# Varying a minibinder against a helix-turn-helix protein

Our target was the helix-turn-helix type 11 domain protein from Methanococcus aeolicus.

Target sequence: MEQNKQNNNSNINIDFWTFLEQCYNNNVKIDLGHLKILTALLHSNSNYVSGEYLKKCIDRDSRGAVHKRIRDLKILGFEIVTKSGNFGGYKLIKIPEWFKLSGY

Starting minibinder sequence: QSKKEEKKQFYAFLRRIVKEKGSKFEKFNLIEAAIFFIERGELDKAEKLLDAIDKNEDEGIEVLEEIVEEEEQ

Predicted complex (target, then binder):
């Protein structure tokens, strides 16, 4: 916890440590796949992103790998809706308040 | 004005990550940079960095070096 105090005094480190704190508090283990999925959902500007596209983004052969990471993001407070069918997929509709999108 | 100061602080942090190449915490620092890019809406930079880290840490450092050099002009 000593590291947490020192890092919280830095403007740059506050965003990262807040993100890690949410992961810890919610028992979510973040990896590169989570970040790639989140980036893709943010990039889609509130459009549906197919599960096949996300599977390719994280370079996995499993839709289960995508579903697990979507579930984890929901646990962290990202509101993600799912639509079935050929034009369905995942859509990010709300980010949690602790997730700062400053600079917009 | 706060936005400009925040950007300067972030790039100082990125330069530190590059200087500390080979650090035991290098991958952790690279992921921290990626999250910061995501949170700032720099999604193209975040994608490039994440793809590089996924290959190896040296590729991640090279991407950060390029980003820092582009900003310094």
């Amino acid at each position: 916890m000593e590291q947490n105090k020192q890092n919280n005094n830095s403007n740059i480190n506050i965003d990262f440590w807040t993100f890690l704190e949410q992961c810890y508090n919610n028992n979510v283990k973040i990896d590169l796949g989570h970040l790639k999925i989140l980036t893709a959902l943010l990039h889609s500007n509130s459009n549906y992103v197919s599960g096949e596209y996300l599977k390719k983004c994280i370079d996995r052969d499993s839709r289960g790998a995508v579903h697990k990471r979507i579930r984890d993001l929901k646990i962290l407070g990202f509101e993600i809706v799912t639509k079935s069918g050929n034009f369905g997929g995942y859509k990010l509709i709300k980010i949690p308040e602790w997730f700062k999108l400053s600079g917009y | 004005q706060s936005k400009k100061e925040e950007k300067k602080q972030f790039y100082a942090f990125l330069r530190r990550i590059v200087k500390e190449k080979g650090s035991k915490f290098e991958k952790f620092n690279l992921i921290e940079a990626a999250i910061f890019f995501i949170e700032r809406g720099e999604l193209d930079k975040a994608e490039k960095l994440l793809d590089a880290i996924d290959k190896n840490e040296d590729e991640g450092i090279e991407v950060l070096e390029e980003i820092v050099e582009e900003e310094e002009q």

Every structure and outcome here came from computer prediction, and none was confirmed by experiment.

## 1. K3E and E6F

Predicted binding by the K3E and E6F variant trailed that of the baseline, our best design so far. Both swaps sat in the binder's first helix. F6 settled against target I12, which E6 had only grazed, while position 3 traded a faint touch on target G103 for one on S102. The extra packing did not explain the loss, and we kept the starting design.

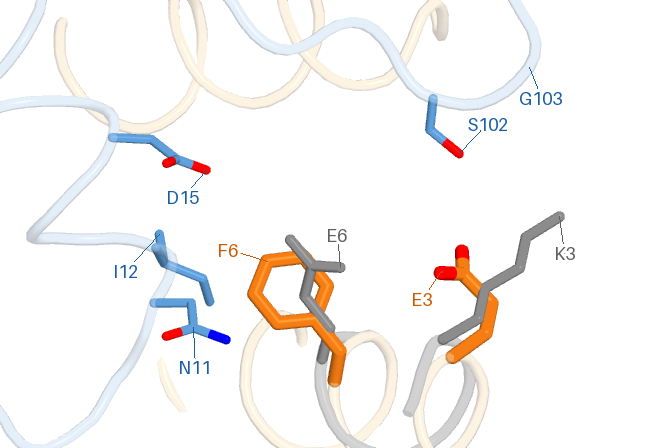
E6F and K3E near target I12, S102 and G103, with old side chains gray, new ones orange and target residues blue. Dashes in these pictures mark polar contacts in a single prediction; the description keeps to bonds found in a majority of the models.

## 2. E32A and L43Y

The variant with E32A and L43Y was predicted to bind more tightly than the baseline. In helix 2, A32 still lay against target F16, perhaps sparing that greasy ring a charged neighbor. In helix 3, Y43 met the same target residues as the leucine, T39, L42 and H43, with a broader aromatic face. Binder D44 lost its hydrogen bond to target H43, and binder F28 its contact with target L20. We could not divide the credit, and both swaps went forward.

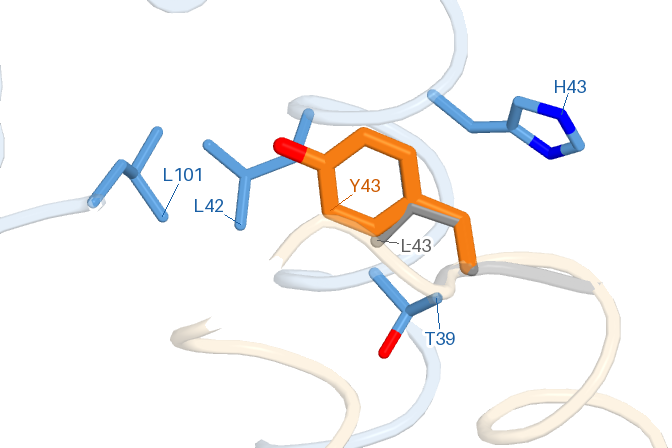
L43Y beside target T39, L42 and H43.

## 3. E39Y and D54F

The computed effect of E39Y and D54F on binding was a large reduction. Binder E39, in helix 2, had rested against target D15 and F99. Binder D54, in helix 3, had lain against target L32 and formed a salt bridge with K36. Phenylalanine cannot make that bridge, and either ring might have crowded the interface, but the variant could not be placed reliably enough to tell. The baseline stayed.

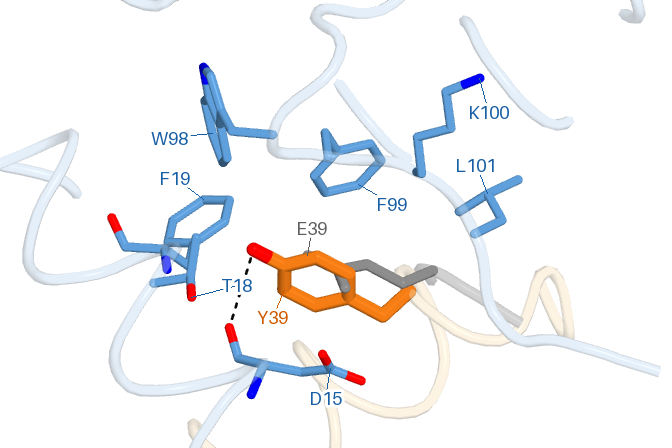
E39Y near target D15, F19 and F99.

## 4. L50A and D54F

With L50A and D54F, the binder's predicted hold loosened sharply, and again no trustworthy complex emerged. Binder L50 had packed against target L35 and K36, so this pair removed both hydrophobic bulk and a salt bridge from helix 3. Notice that D54F was common to this variant and the previous one, which made it a suspect without isolating it. We kept neither swap.

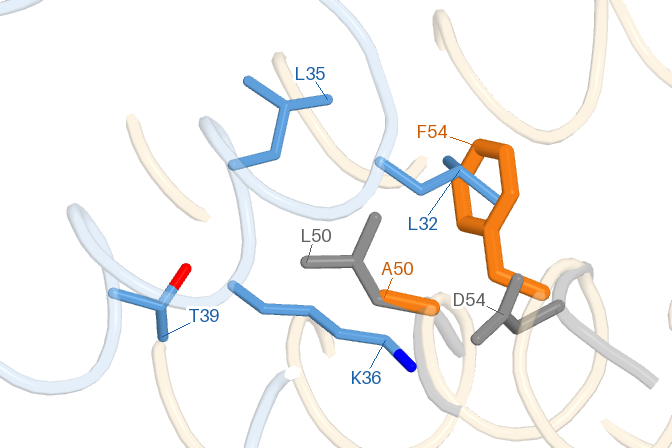
D54F and L50A near target L32, L35 and K36, with the variant laid onto the earlier design's pose.

## 5. F28Y and I31K

When we introduced F28Y and I31K, we saw far looser predicted binding. In helix 2, F28 had leaned on target F16 and W17, and I31 on target L32. Putting a hydroxyl and a positive charge onto that oily surface was plausibly costly, though the variant's position was too uncertain to show it. The baseline stood.

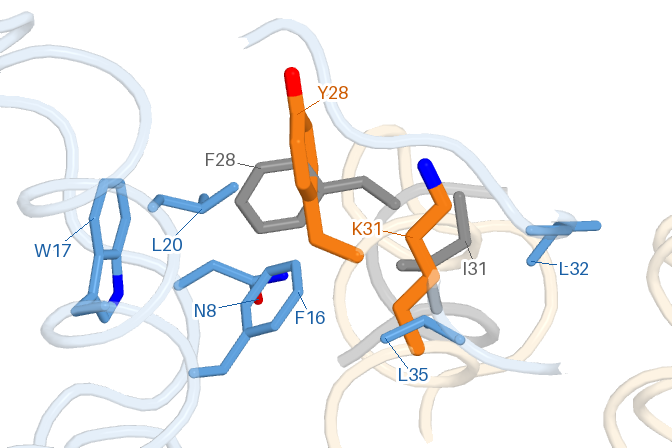
F28Y and I31K near target F16, W17 and L32.

## 6. E47D

Modelled binding by the E47D variant fell far behind the baseline, so we dropped it. From helix 3, E47 had lain against target T39 and hydrogen-bonded to H43. Aspartate has the same charge but is one carbon shorter, so reach may have mattered here. With no dependable model of the complex, that remained an inference.

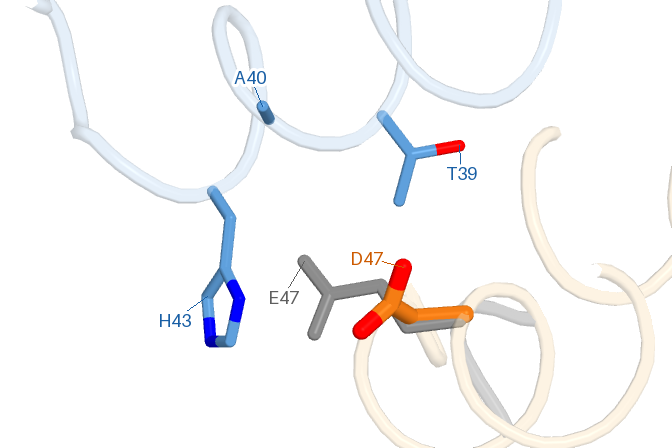
E47D near target T39, A40 and H43, with the variant laid onto the earlier design's pose.

## 7. F10Y and R16K

The variant with F10Y and R16K was expected to bind less tightly than the baseline. In helix 1, Y10 made fuller contact with target I12 than the phenylalanine had. But R16 had hydrogen-bonded to target N9, and the shorter lysine found no lasting partner. That lost bond may have outweighed the packing, and we set both swaps aside.

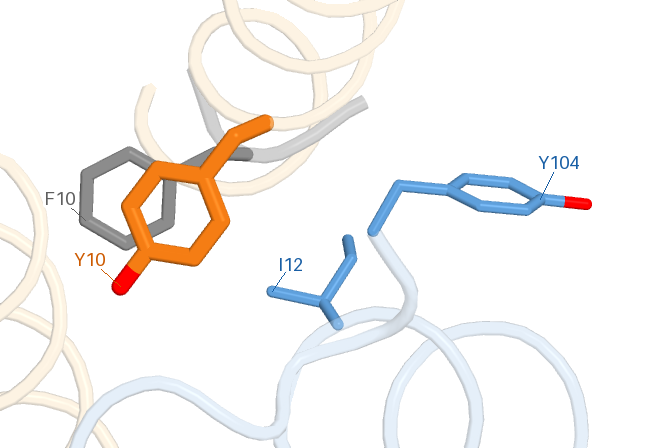
F10Y beside target I12 and Y104.

## 8. E39I

The predicted effect of E39I, judged against the baseline, was an improvement. Here we had a single swap to interpret. Binder E39 had held its negative charge close to target D15, which is also negative. Isoleucine packed against target F99 and S102, while binder F36 gained contact with target I12 and D15, and binder F28 regained L20.

Relieving the repulsion with a compact hydrophobic residue probably let helix 2 settle. Tyrosine had also removed the charge, but it was bulkier and had come with D54F. We carried E39I forward.

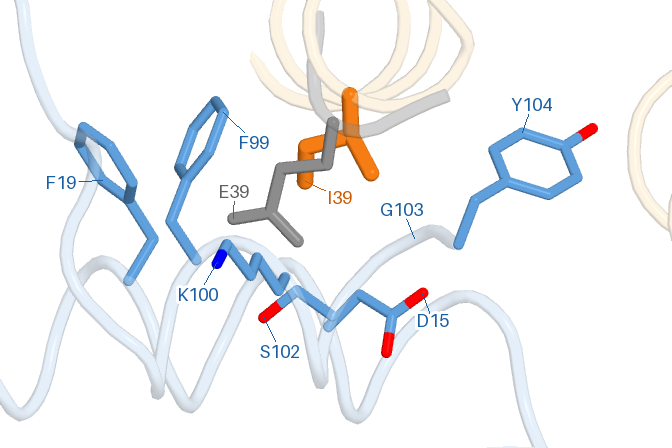
E39I among target D15, F99 and S102.

## 9. K3R and R40E

With K3R and R40E, the modelled hold on the target weakened greatly. Binder K3 in helix 1 and R40 in helix 2 had both rested against target Y104, whose ring suits long, positive side chains. Afterward R3 only brushed target S102, and E40 hydrogen-bonded to that serine. Losing the tyrosine from both positions was a plausible cause, and the baseline remained.

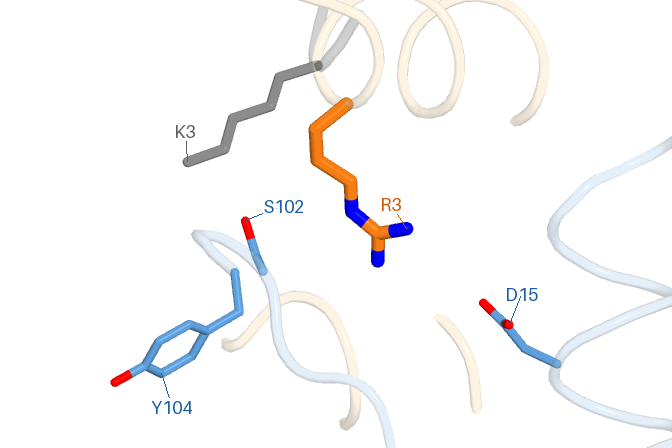
K3R near target D15, S102 and Y104.

## 10. F36Y and A46F

Introducing F36Y and A46F gave us much looser predicted binding and no credible docking arrangement. Binder F36, in helix 2, had nestled against target I12, D15 and F16, while A46, in helix 3, had just reached target T39. Either the added hydroxyl or the new ring may have lacked room. Neither was kept.

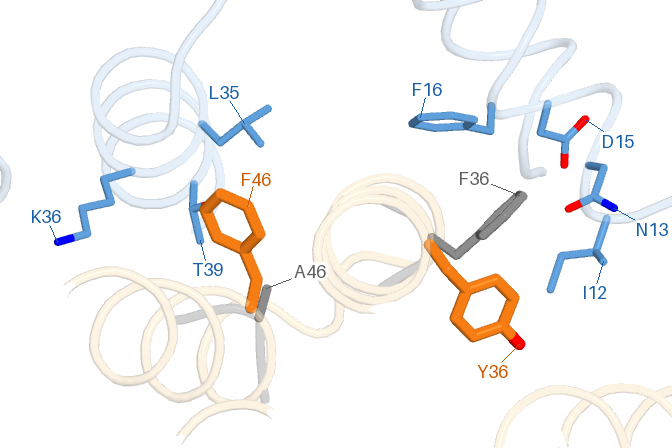
F36Y and A46F near target I12, F16 and T39, with the variant laid onto the earlier design's pose.

## 11. D51N

Predicted binding by the D51N variant resembled that of the baseline. In helix 3, D51's salt bridge with target K36 gave way to a glancing contact from the neutral asparagine, and binder K3 came off target Y104. Apparently both interactions were dispensable, perhaps because binder D54 still offered K36 a negative charge. We retained D51.

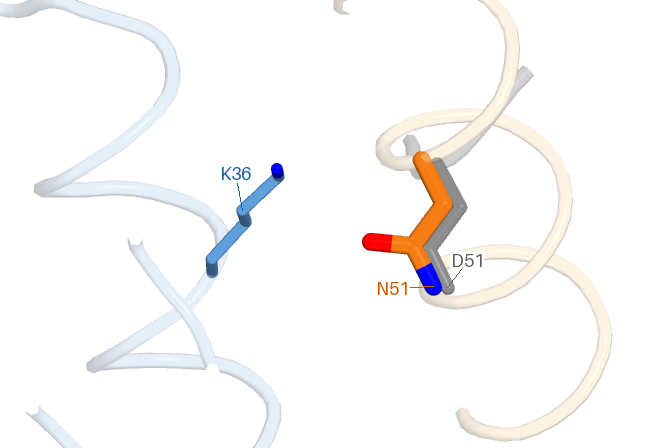
D51N beside target K36.

## 12. E6I and E47M

The variant with E6I and E47M was computed to bind more tightly than the baseline. Position 6 stayed peripheral, with the isoleucine skimming target N11, I12, S102 and G103. M47 gave up the hydrogen bond to target H43 but spread across K36, T39 and A40. Recall the short aspartate we saw here: together, these variants suggested that length mattered more than charge. The methionine's contribution was not isolated, however, and both swaps joined the baseline.

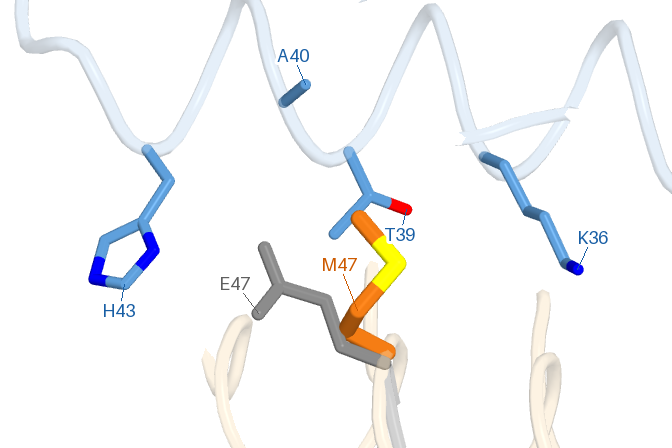
E47M beside target K36, T39, A40 and H43.

## 13. L50V

The modelled effect of L50V on binding was a steep reduction. Valine still met target L35 and K36 and even added L32, but binder I31 lost target L32 and binder I38 lost target F99. The shorter side chain may have shifted how the helices sat, which would also fit the earlier result with alanine. Leucine stayed.

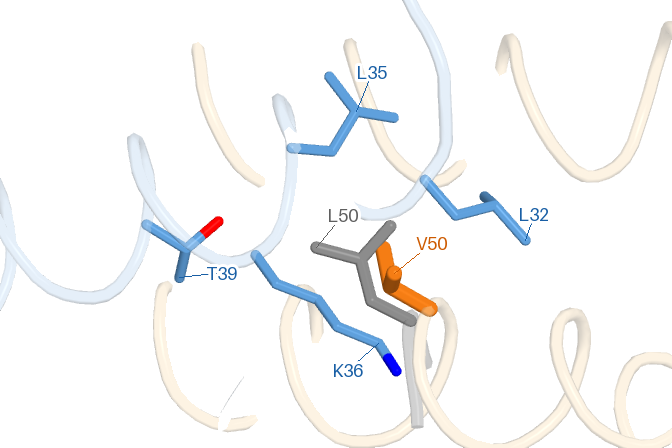
L50V among target L32, L35 and K36.

## 14. I31T and E71D

With I31T and E71D, the predicted hold was essentially unchanged. T31 only grazed target L32 and L35, and binder I38 slipped off target L38. Position 71, in helix 4, had no regular contact with the target either way. So position 31 appeared to tolerate a small polar residue, although the earlier pair containing lysine had fared badly. We left the baseline alone.

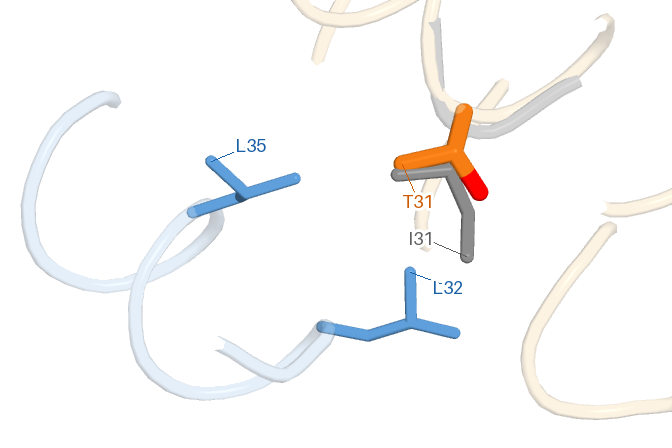
I31T near target L32 and L35.

## 15. Q1P and S2T

When we introduced Q1P and S2T, predicted binding held steady. Both sat in the loop at the binder's N-terminus and had no persistent contact with the target before or after, which probably explained the indifference. Neither went forward.

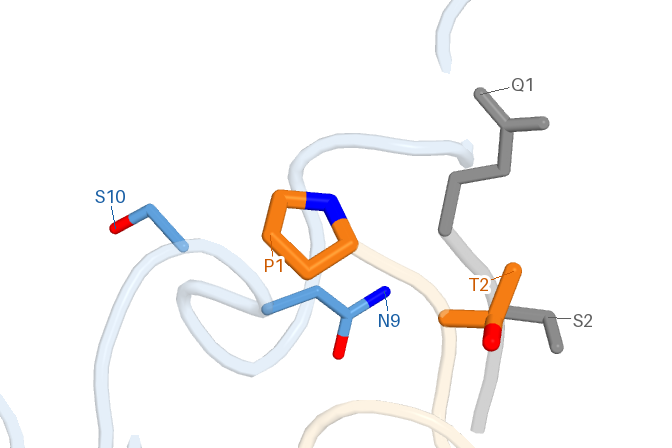
Q1P and S2T with target N9 and S10.

## 16. I38V and M47L

Computed binding by the I38V and M47L variant lagged far behind the baseline. In helix 2, I38 had fitted against target L35, L38 and F99, whereas valine only skimmed T39, L42 and F99. L47 kept target K36 and T39 but lost A40. Both side chains stayed hydrophobic yet covered less, and binder F28's added contact with target W17 evidently did not compensate. We kept I38 and M47.

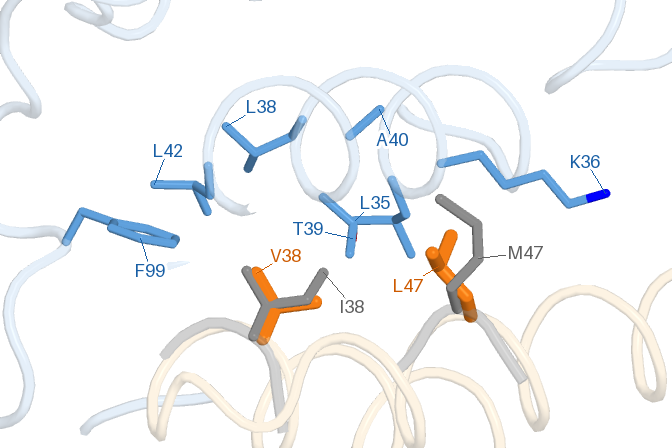
I38V and M47L near target L35, L38, T39, A40 and F99.

## 17. I53Y and D54G

The variant with I53Y and D54G was predicted to bind less tightly than the baseline. In helix 3, Y53 packed against target L32 as the isoleucine had. G54 lost the salt bridge to target K36 and most of its contact with L32, and glycine also tends to destabilize helices. Elsewhere, binder M47 gained target C57 and binder F36 lost target D15. Every variant lacking D54 had now lost ground, though always with a second swap. The baseline held.

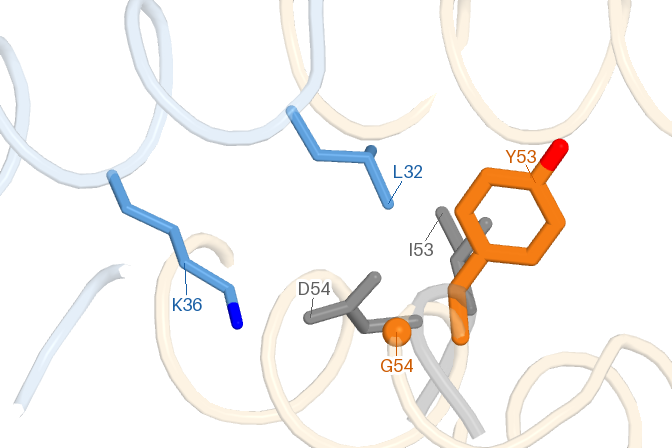
D54G and I53Y beside target L32 and K36.

## 18. Q1P

The predicted effect of Q1P alone was neutral. The proline brushed target N11, while binder I38 lost contact with target F99. That same loss had accompanied L50V, so it was unlikely to explain that drop by itself. We kept the glutamine.

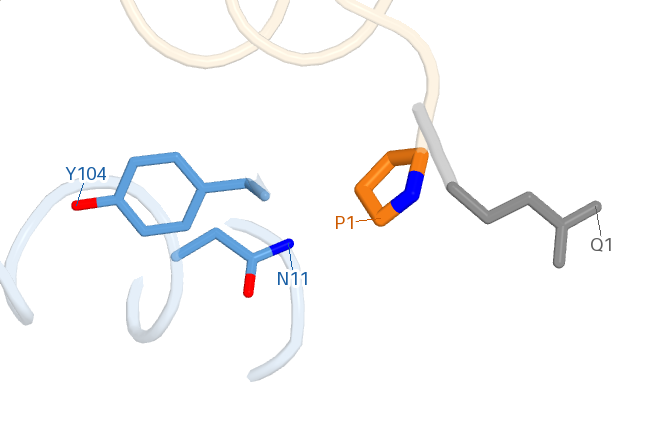
Q1P with target N11 and Y104.

## 19. D51N

With D51N on the newer baseline, the modelled hold was again about the same. This time a hydrogen bond replaced the salt bridge to target K36. Binder M47 picked up target C57, and binder K3 again left target Y104. The charge at position 51 still seemed optional, and we did not adopt the swap.

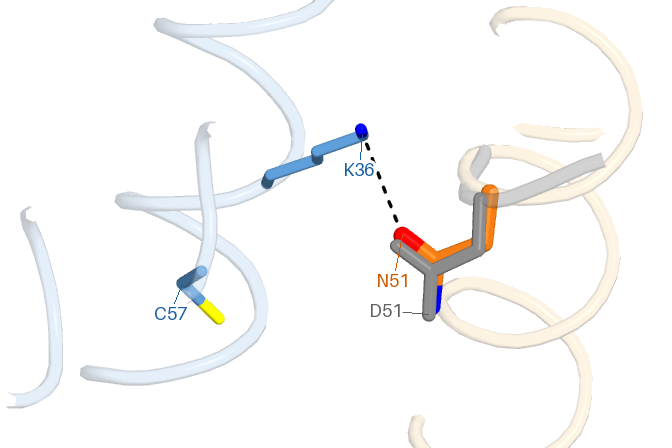
D51N with target K36 and C57.

## What the predictions favor for this target

The best design came from variant 12 and carried E6I, E32A, E39I, L43Y and E47M. It was predicted to bind far better than the starting design, with a confidently modelled interface.

Final minibinder sequence: QSKKEIKKQFYAFLRRIVKEKGSKFEKFNLIAAAIFFIIRGEYDKAMKLLDAIDKNEDEGIEVLEEIVEEEEQ

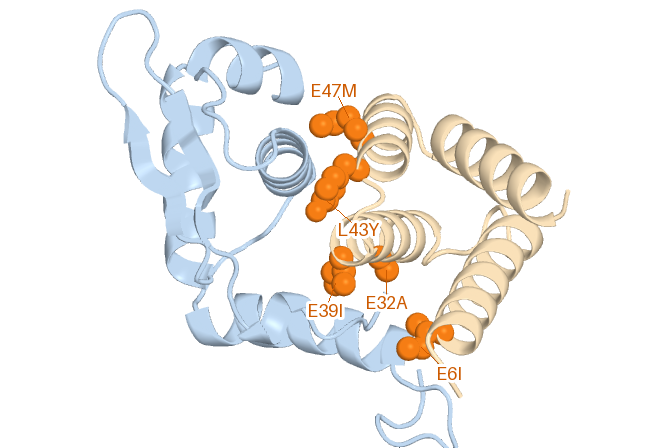
The whole final complex, with the target pale blue, the binder pale orange and side chains that differ from the start as orange spheres.

So what should we take away? The predictions favored a mostly hydrophobic face on binder helices 2 and 3. On helix 2, that meant aromatic F28 and F36 and small A32 around target F16, with isoleucines at 35 and 38 against target F19, L35, L38 and F99. The clearest single gain came from replacing the acid at position 39, near target D15, with isoleucine.

On helix 3, they favored aromatic Y43 against target T39, L42 and H43, long M47 across K36, T39 and A40, and a full-sized leucine at 50. Among the binder's charged residues, D54 beside target K36 and R40 beside target Y104 seemed worth keeping, though neither was tested alone. Binder positions 1, 2 and 71 were forgiving, 51 accepted asparagine and 31 accepted threonine.

Above all, the predictions argued against shortening binder side chains 47 and 50, even conservatively. Paired swaps added more tentative warnings: avoid trimming I38, putting a charge at 31, or adding hydroxyls at 28 and 36 and bulky rings at 46 and 54.